Editing a minibinder against cytochrome c

The target is cytochrome c: MKFRYAIALPVAALLSSCGQQPEVSMKDFMAKQVQPTAQTYWDAVQFINDETGVHDIYPKTDADWEKTRKAAEDMRKFGELLQTDAYAKGRNPDWKQFAQGLVDISKQAEQAAKDKSADKVFEVGGTMYSVCSACHTIYPPPVPASTPIPNTGGAPG

The starting binder is: MLTLSEALDLVEDSGDEVVIEFPPDDDDDDDRVIAVVRRDPDGNLIITFYPNDVYFDDDDILRKLRQLLRDRDRRIVKVKRNGPYLQVYVAPR

Predicted starting complex, target first:
Amino acid sequence: MKFRYAIALPVAALLSSCGQQPEVSMKDFMAKQVQPTAQTYWDAVQFINDETGVHDIYPKTDADWEKTRKAAEDMRKFGELLQTDAYAKGRNPDWKQFAQGLVDISKQAEQAAKDKSADKVFEVGGTMYSVCSACHTIYPPPVPASTPIPNTGGAPG
Amino acid sequence: MLTLSEALDLVEDSGDEVVIEFPPDDDDDDDRVIAVVRRDPDGNLIITFYPNDVYFDDDDILRKLRQLLRDRDRRIVKVKRNGPYLQVYVAPR
Repeated sequence: MKFRYAIALPVAALLSSCGQQPEVSMKDFMAKQVQPTAQTYWDAVQFINDETGVHDIYPKTDADWEKTRKAAEDMRKFGELLQTDAYAKGRNPDWKQFAQGLVDISKQAEQAAKDKSADKVFEVGGTMYSVCSACHTIYPPPVPASTPIPNTGGAPG
Repeated sequence: MLTLSEALDLVEDSGDEVVIEFPPDDDDDDDRVIAVVRRDPDGNLIITFYPNDVYFDDDDILRKLRQLLRDRDRRIVKVKRNGPYLQVYVAPR
């Protein structure tokens, strides 16, 4: 027997629609889908200095550019998903504003990859990180250990 | 909070990932950034500096880092700007 009177209240539960919970938890969604996808986009353009000199990494083949474009497309879809009731229910209106910011920058990120512009991919990637950081300041992730976007000062995450 | 030198030693010896603030002795939170130290499968230590509301430029971070590493005889083997963050690879002892 559960210690609560929840069994004694089945009629009340039947009378109202319970809150919809997402199929994938926010923690798992961020850690297993959002972060690796963002990382793919960020990894596309790198500036490296090692013992042999200065090296620039950027997409070179059509496959490279398509991988970068697909990452941006998926980030847009994640921003849209974050606005669904499964993820947005019960949150302040600014939640959807942050998620829409991710959608908007992800469209620019996709266009940068379609343009095959390494400079734009790098610049937009930095703006995308700022969008993630701004949201995480207000809505901190519960466990940031495996994400490249750590809890920051103020409201963590 | 561990100093950077303590974090590097701990991560190299144990393999545990460690989170620190950098530079470690600065009392002003506005001047510090989050850094994560981990062991690379290839044997190097990787320090990843994450931008936040307080931005350090790469040259300032690297200057402070080189000073701290010199006293422990540790060598930087690679510096990488990977999208929004700075990664520094340090050779094992």

All structures and outcomes here are computed rather than measured, with each effect coming from a comparison of predicted interfaces.

The first mutant is E17→M + Y50→N + V77→A. Binder Y50 rests against target P148 and P150, while E17 grazes target A145 and V77 grazes target D50 and E51. It is predicted to bind far more loosely than the starting design, which remains the current lead. No reliable pose emerges. Losing the aromatic ring against the prolines is a plausible cause, though no edit is isolated.

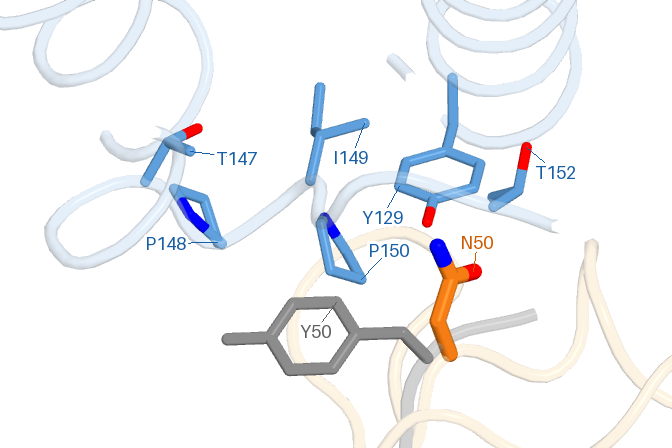
Y50→N overlaid on the earlier pose near target Y129, P148 and P150, with the old side chain gray, the new one orange and target residues blue. In every panel, a dashed line is a polar contact in that particular model; the text counts only contacts that most of the models share.

I34→M + V77→Y changes a strand 2 residue touching target P150 and the strand 4 valine beside target D50 and E51. Given these edits, expected binding is about the same. Y77 leans on target E51 and small contacts appear elsewhere, but M34 loses its contact, so gains and losses may cancel.

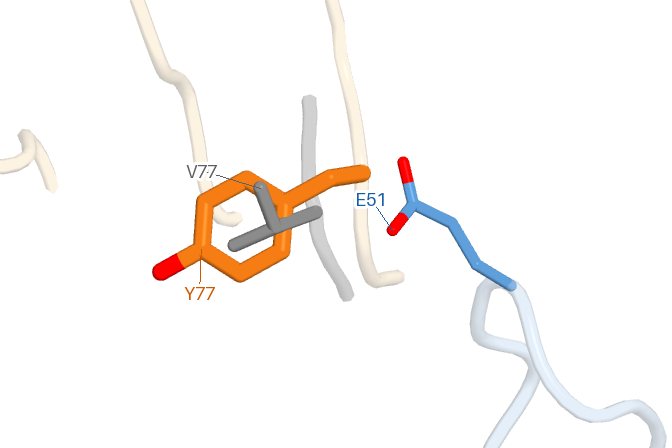
V77→Y beside target E51.

In D53→G + V79→T, loop residue D53 has no steady partner, and V79 makes a backbone hydrogen bond with target N49. The change leaves predicted affinity essentially unaltered. T79 keeps that bond, presumably because threonine, also beta-branched, suits a strand.

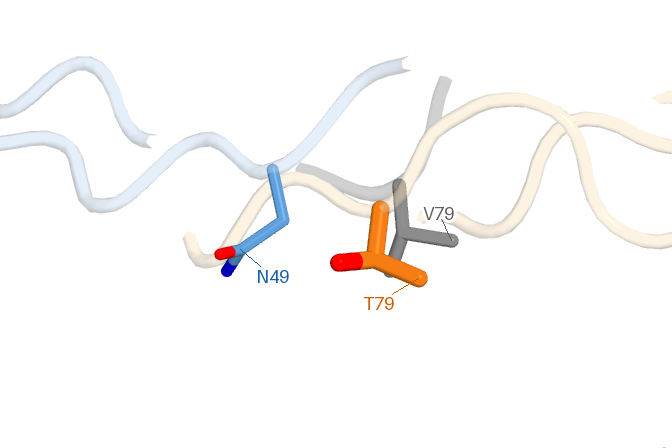
V79→T beside target N49.

V77→W + K78→D + Y85→R edits the lightly engaged V77, the lysine lying against target I48 and D50, and a tyrosine that hydrogen-bonds to target Q39 and touches P148. This weakens predicted affinity greatly, and the binder cannot be placed with confidence. Aspartate might be repelled by target D50, but the other edits could also be responsible.

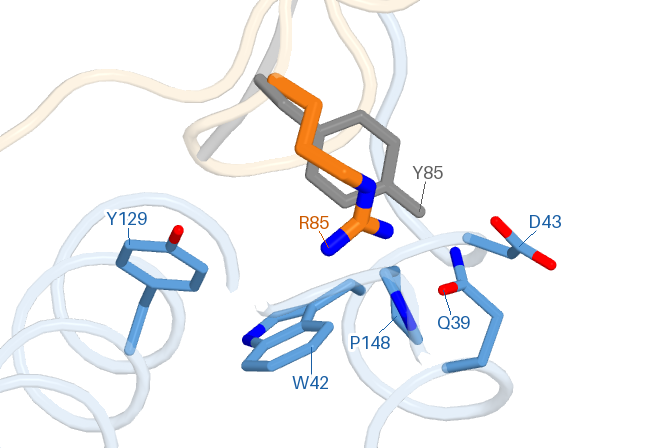
Y85→R overlaid on the earlier pose near target Q39, W42 and P148.

N52→E + V90→I alters a loop position and a strand 5 position, neither in steady contact with the target. Binding is expected to increase, and this mutant becomes the current lead. The pose shifts and binder Y85 meets target W42. Neither new side chain makes a lasting contact, so the contacts do not directly explain the gain.

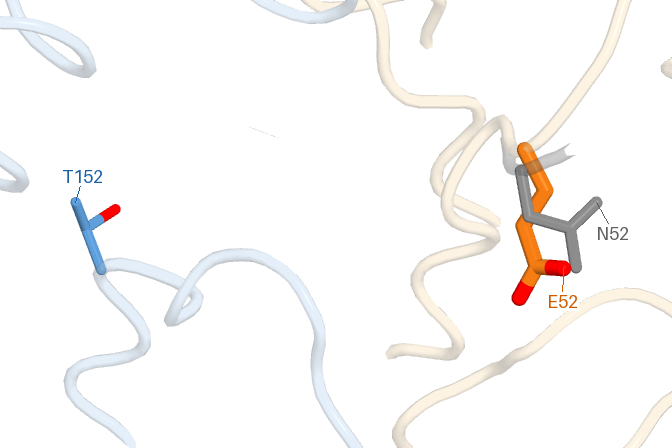
N52→E near target T152.

In S14→Y + R38→L + K78→N, only K78 starts with regular partners, target I48 and D50. The mutant is predicted to be much looser than the current lead and has no dependable pose. As the only interface residue changed, K78 is the natural suspect, although the other edits could disturb the fold.

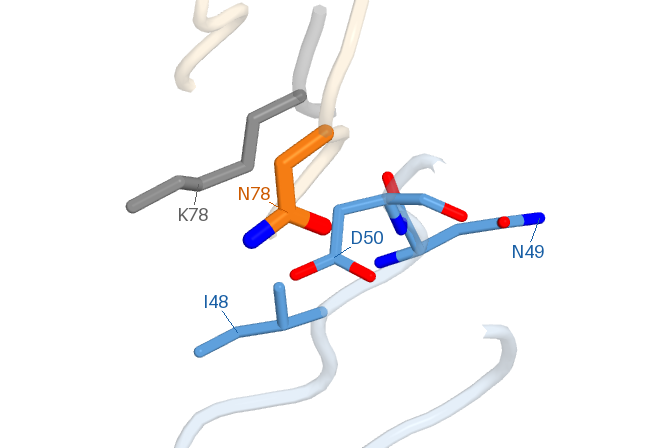
K78→N overlaid on the earlier pose near target I48, N49 and D50.

Y50→K + K78→L replaces the tyrosine, which now sits against target Y129, and the same lysine beside target I48 and D50. With this pair, modelled binding is sharply diminished. No convincing complex forms, perhaps because an aromatic contact disappears along with a positive charge near the target's aspartate.

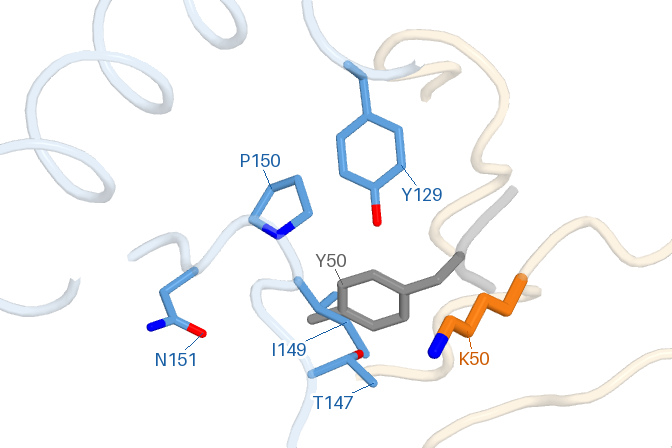
Y50→K near target Y129, I149 and P150.

R75→Y + K78→E edits the arginine that forms a salt bridge with target E51, plus the lysine on target I48 and D50. The change greatly decreases predicted affinity and leaves the pose uncertain. Removing two positive charges and adding a negative one probably suits this acidic patch poorly.

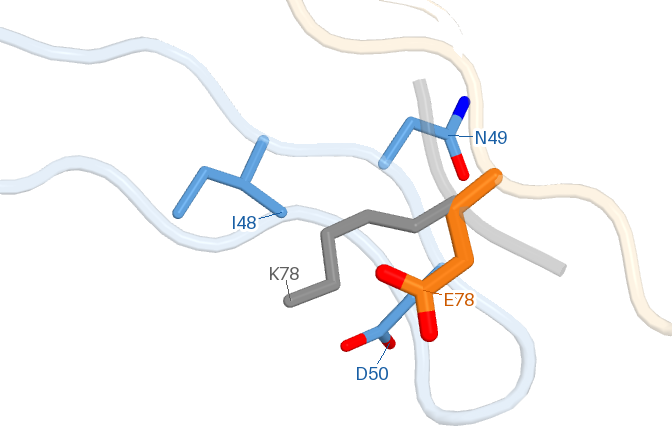
K78→E overlaid on the earlier pose near target I48, N49 and D50.

In P41→L + R81→Y, P41 has no steady contact, while R81 pairs its backbone with target F47 and lies against target F47 and F122. This weakens predicted affinity. Y81 keeps those contacts, but binder G83 loses its backbone hydrogen bonds to target W42 and V45. The bulky ring may displace the neighboring turn, though P41→L could contribute.

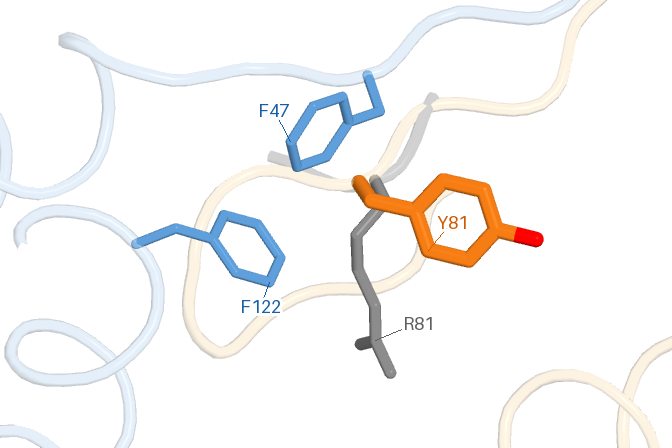
R81→Y beside target F47 and F122.

R38→Y + V77→A changes an arginine with no regular target partner and the valine skimming target D50 and E51. Binding is expected to decrease relative to the current lead. Y38 reaches target P150, A77 stays marginal and the pose shifts. The contacts offer no clear reason, but they show that an added contact need not help.

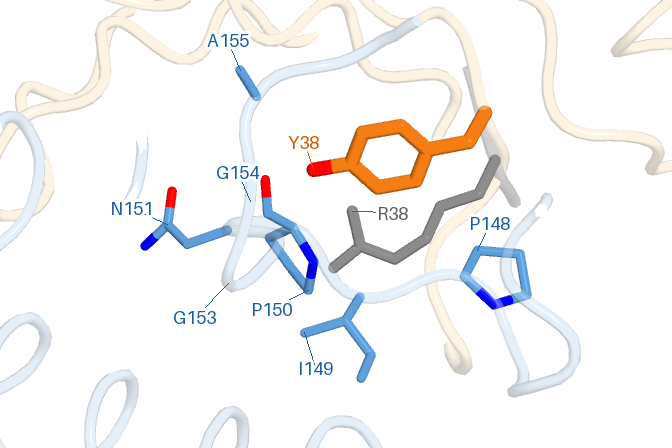
R38→Y near target P148, I149 and P150.

E17→P + P84→A edits two loops: E17 has no steady contact in the current lead, and P84 sits against target W42 and Y129. The mutant is predicted to bind more tightly and becomes the current lead. A84 keeps both aromatic partners as the pose shifts. Binder N82 trades target D43 and Q46 for W42, and R81 stops resting on target F47. Alanine may let the turn settle differently, but the two edits cannot be separated.

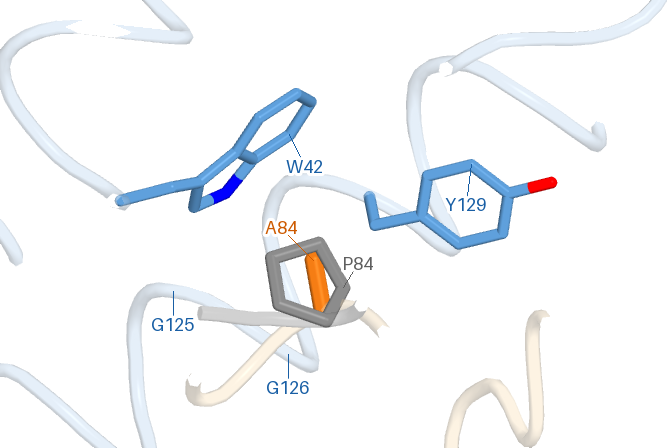
P84→A beside target W42, G125, G126 and Y129.

Next is E52→D + K80→V + R81→E. By now E52 touches target Y129 and hydrogen-bonds to S133, K80 lies on target I48, and R81 has its backbone bond to target F47 and a contact with F122. Given these edits, expected binding improves, and all three carry forward. D52 adds packing and a hydrogen bond at target S130, V80 adds target Q46, and E81 keeps the arginine's contacts. The shorter acid may fit the serines better, and valine may favor the strand.

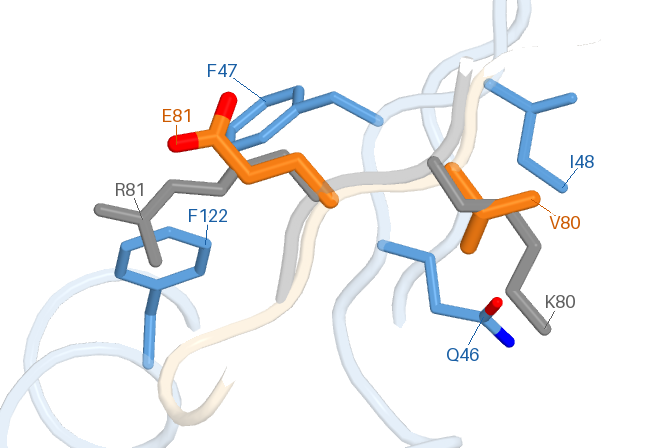
R81→E and K80→V near target Q46, F47, I48 and F122.

K78→F + A84→P replaces the lysine on target I48 and D50 and restores proline against target W42 and Y129. The change cuts predicted affinity steeply, leaving no trustworthy pose. Earlier leads docked with P84, so suspicion falls mainly on losing the lysine.

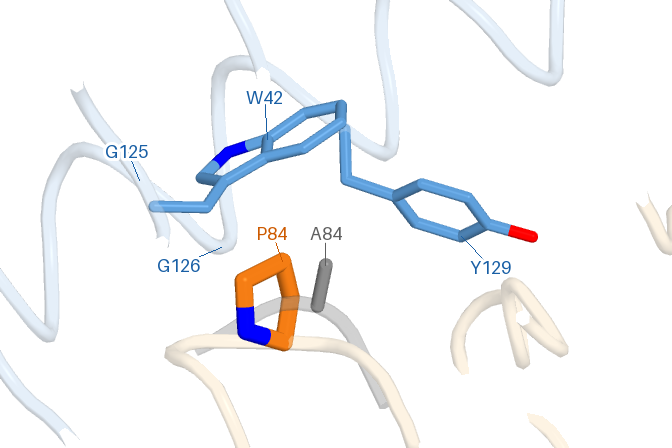
A84→P near target W42 and Y129.

In V77→A + V80→L, V77 now rests on target E51, and V80 on target Q46 and I48. Predicted affinity stays roughly as it is, and the current lead stands. A77 only brushes target N49, D50 and E51, while L80 keeps just target I48, suggesting that both positions have some latitude.

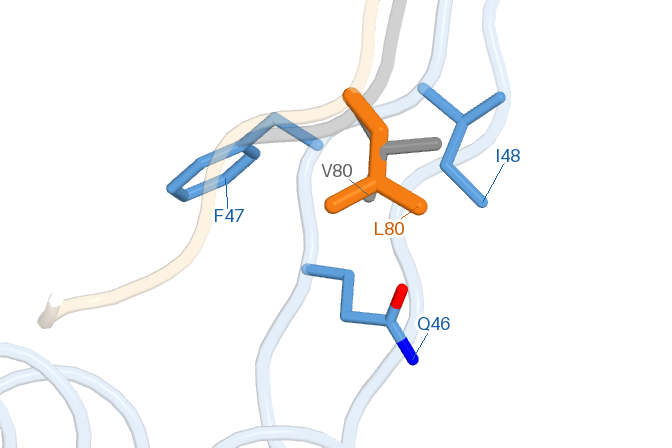
V80→L beside target Q46, F47 and I48.

D16→I + N82→Q changes a loop residue without a steady partner and the asparagine against target W42. Binding is expected to fall far below that of the current lead. Q82 hydrogen-bonds to target D43 and touches Q46, but binder D52 loses target Y129 and S130. The longer amide may pull the binder away from that helix, although an indirect effect of I16 remains possible.

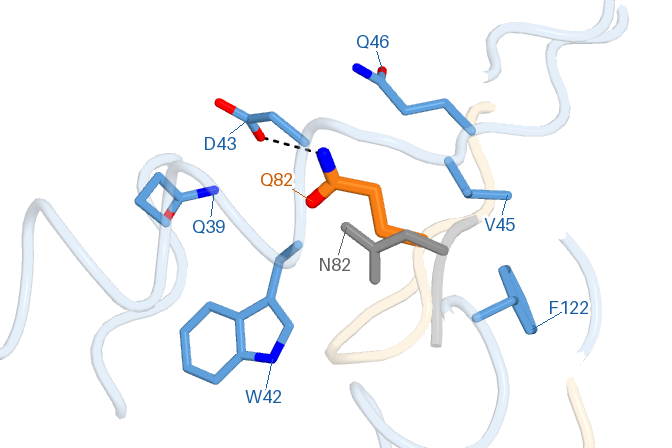
N82→Q near target W42, D43 and Q46.

The best design carries E17→P + N52→D + K80→V + R81→E + P84→A + V90→I and is predicted to bind far better than the start: MLTLSEALDLVEDSGDPVVIEFPPDDDDDDDRVIAVVRRDPDGNLIITFYPDDVYFDDDDILRKLRQLLRDRDRRIVKVVENGAYLQVYIAPR

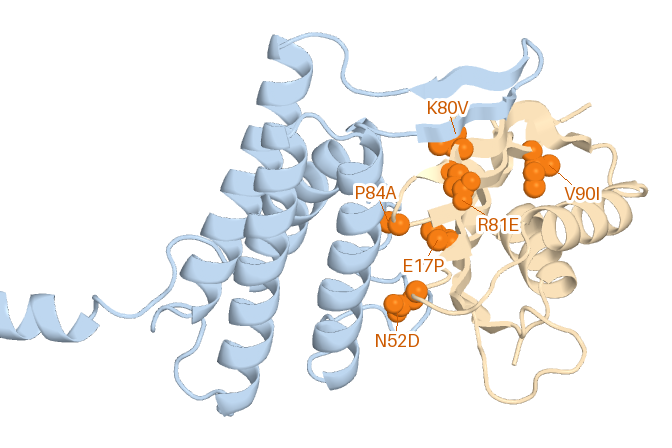
The final complex, with the target pale blue, the binder pale orange and side chains that differ from the start as orange spheres.

For this target, the predictions favor a binder strand that pairs through the backbones of positions 79 and 81 with target N49 and F47, with positive R75 and K78 beside the acidic target D50 and E51. They also favor a short acid at 52 for target S130 and S133, a small residue at 84 against target W42 and Y129, and an aliphatic side chain at 80 on target I48. Tyrosines at 50 and 85 serve target Y129 and Q39, while binder P17, V19, I34 and V36 offer nonpolar surface to target I149 and P150.

The predictions argue against replacing K78 or Y50, since every mutant that does so fares far worse, though always alongside other edits. More tentatively, they disfavor a bulky ring at 81, a longer amide at 82, and new contacts that cost existing hydrogen bonds.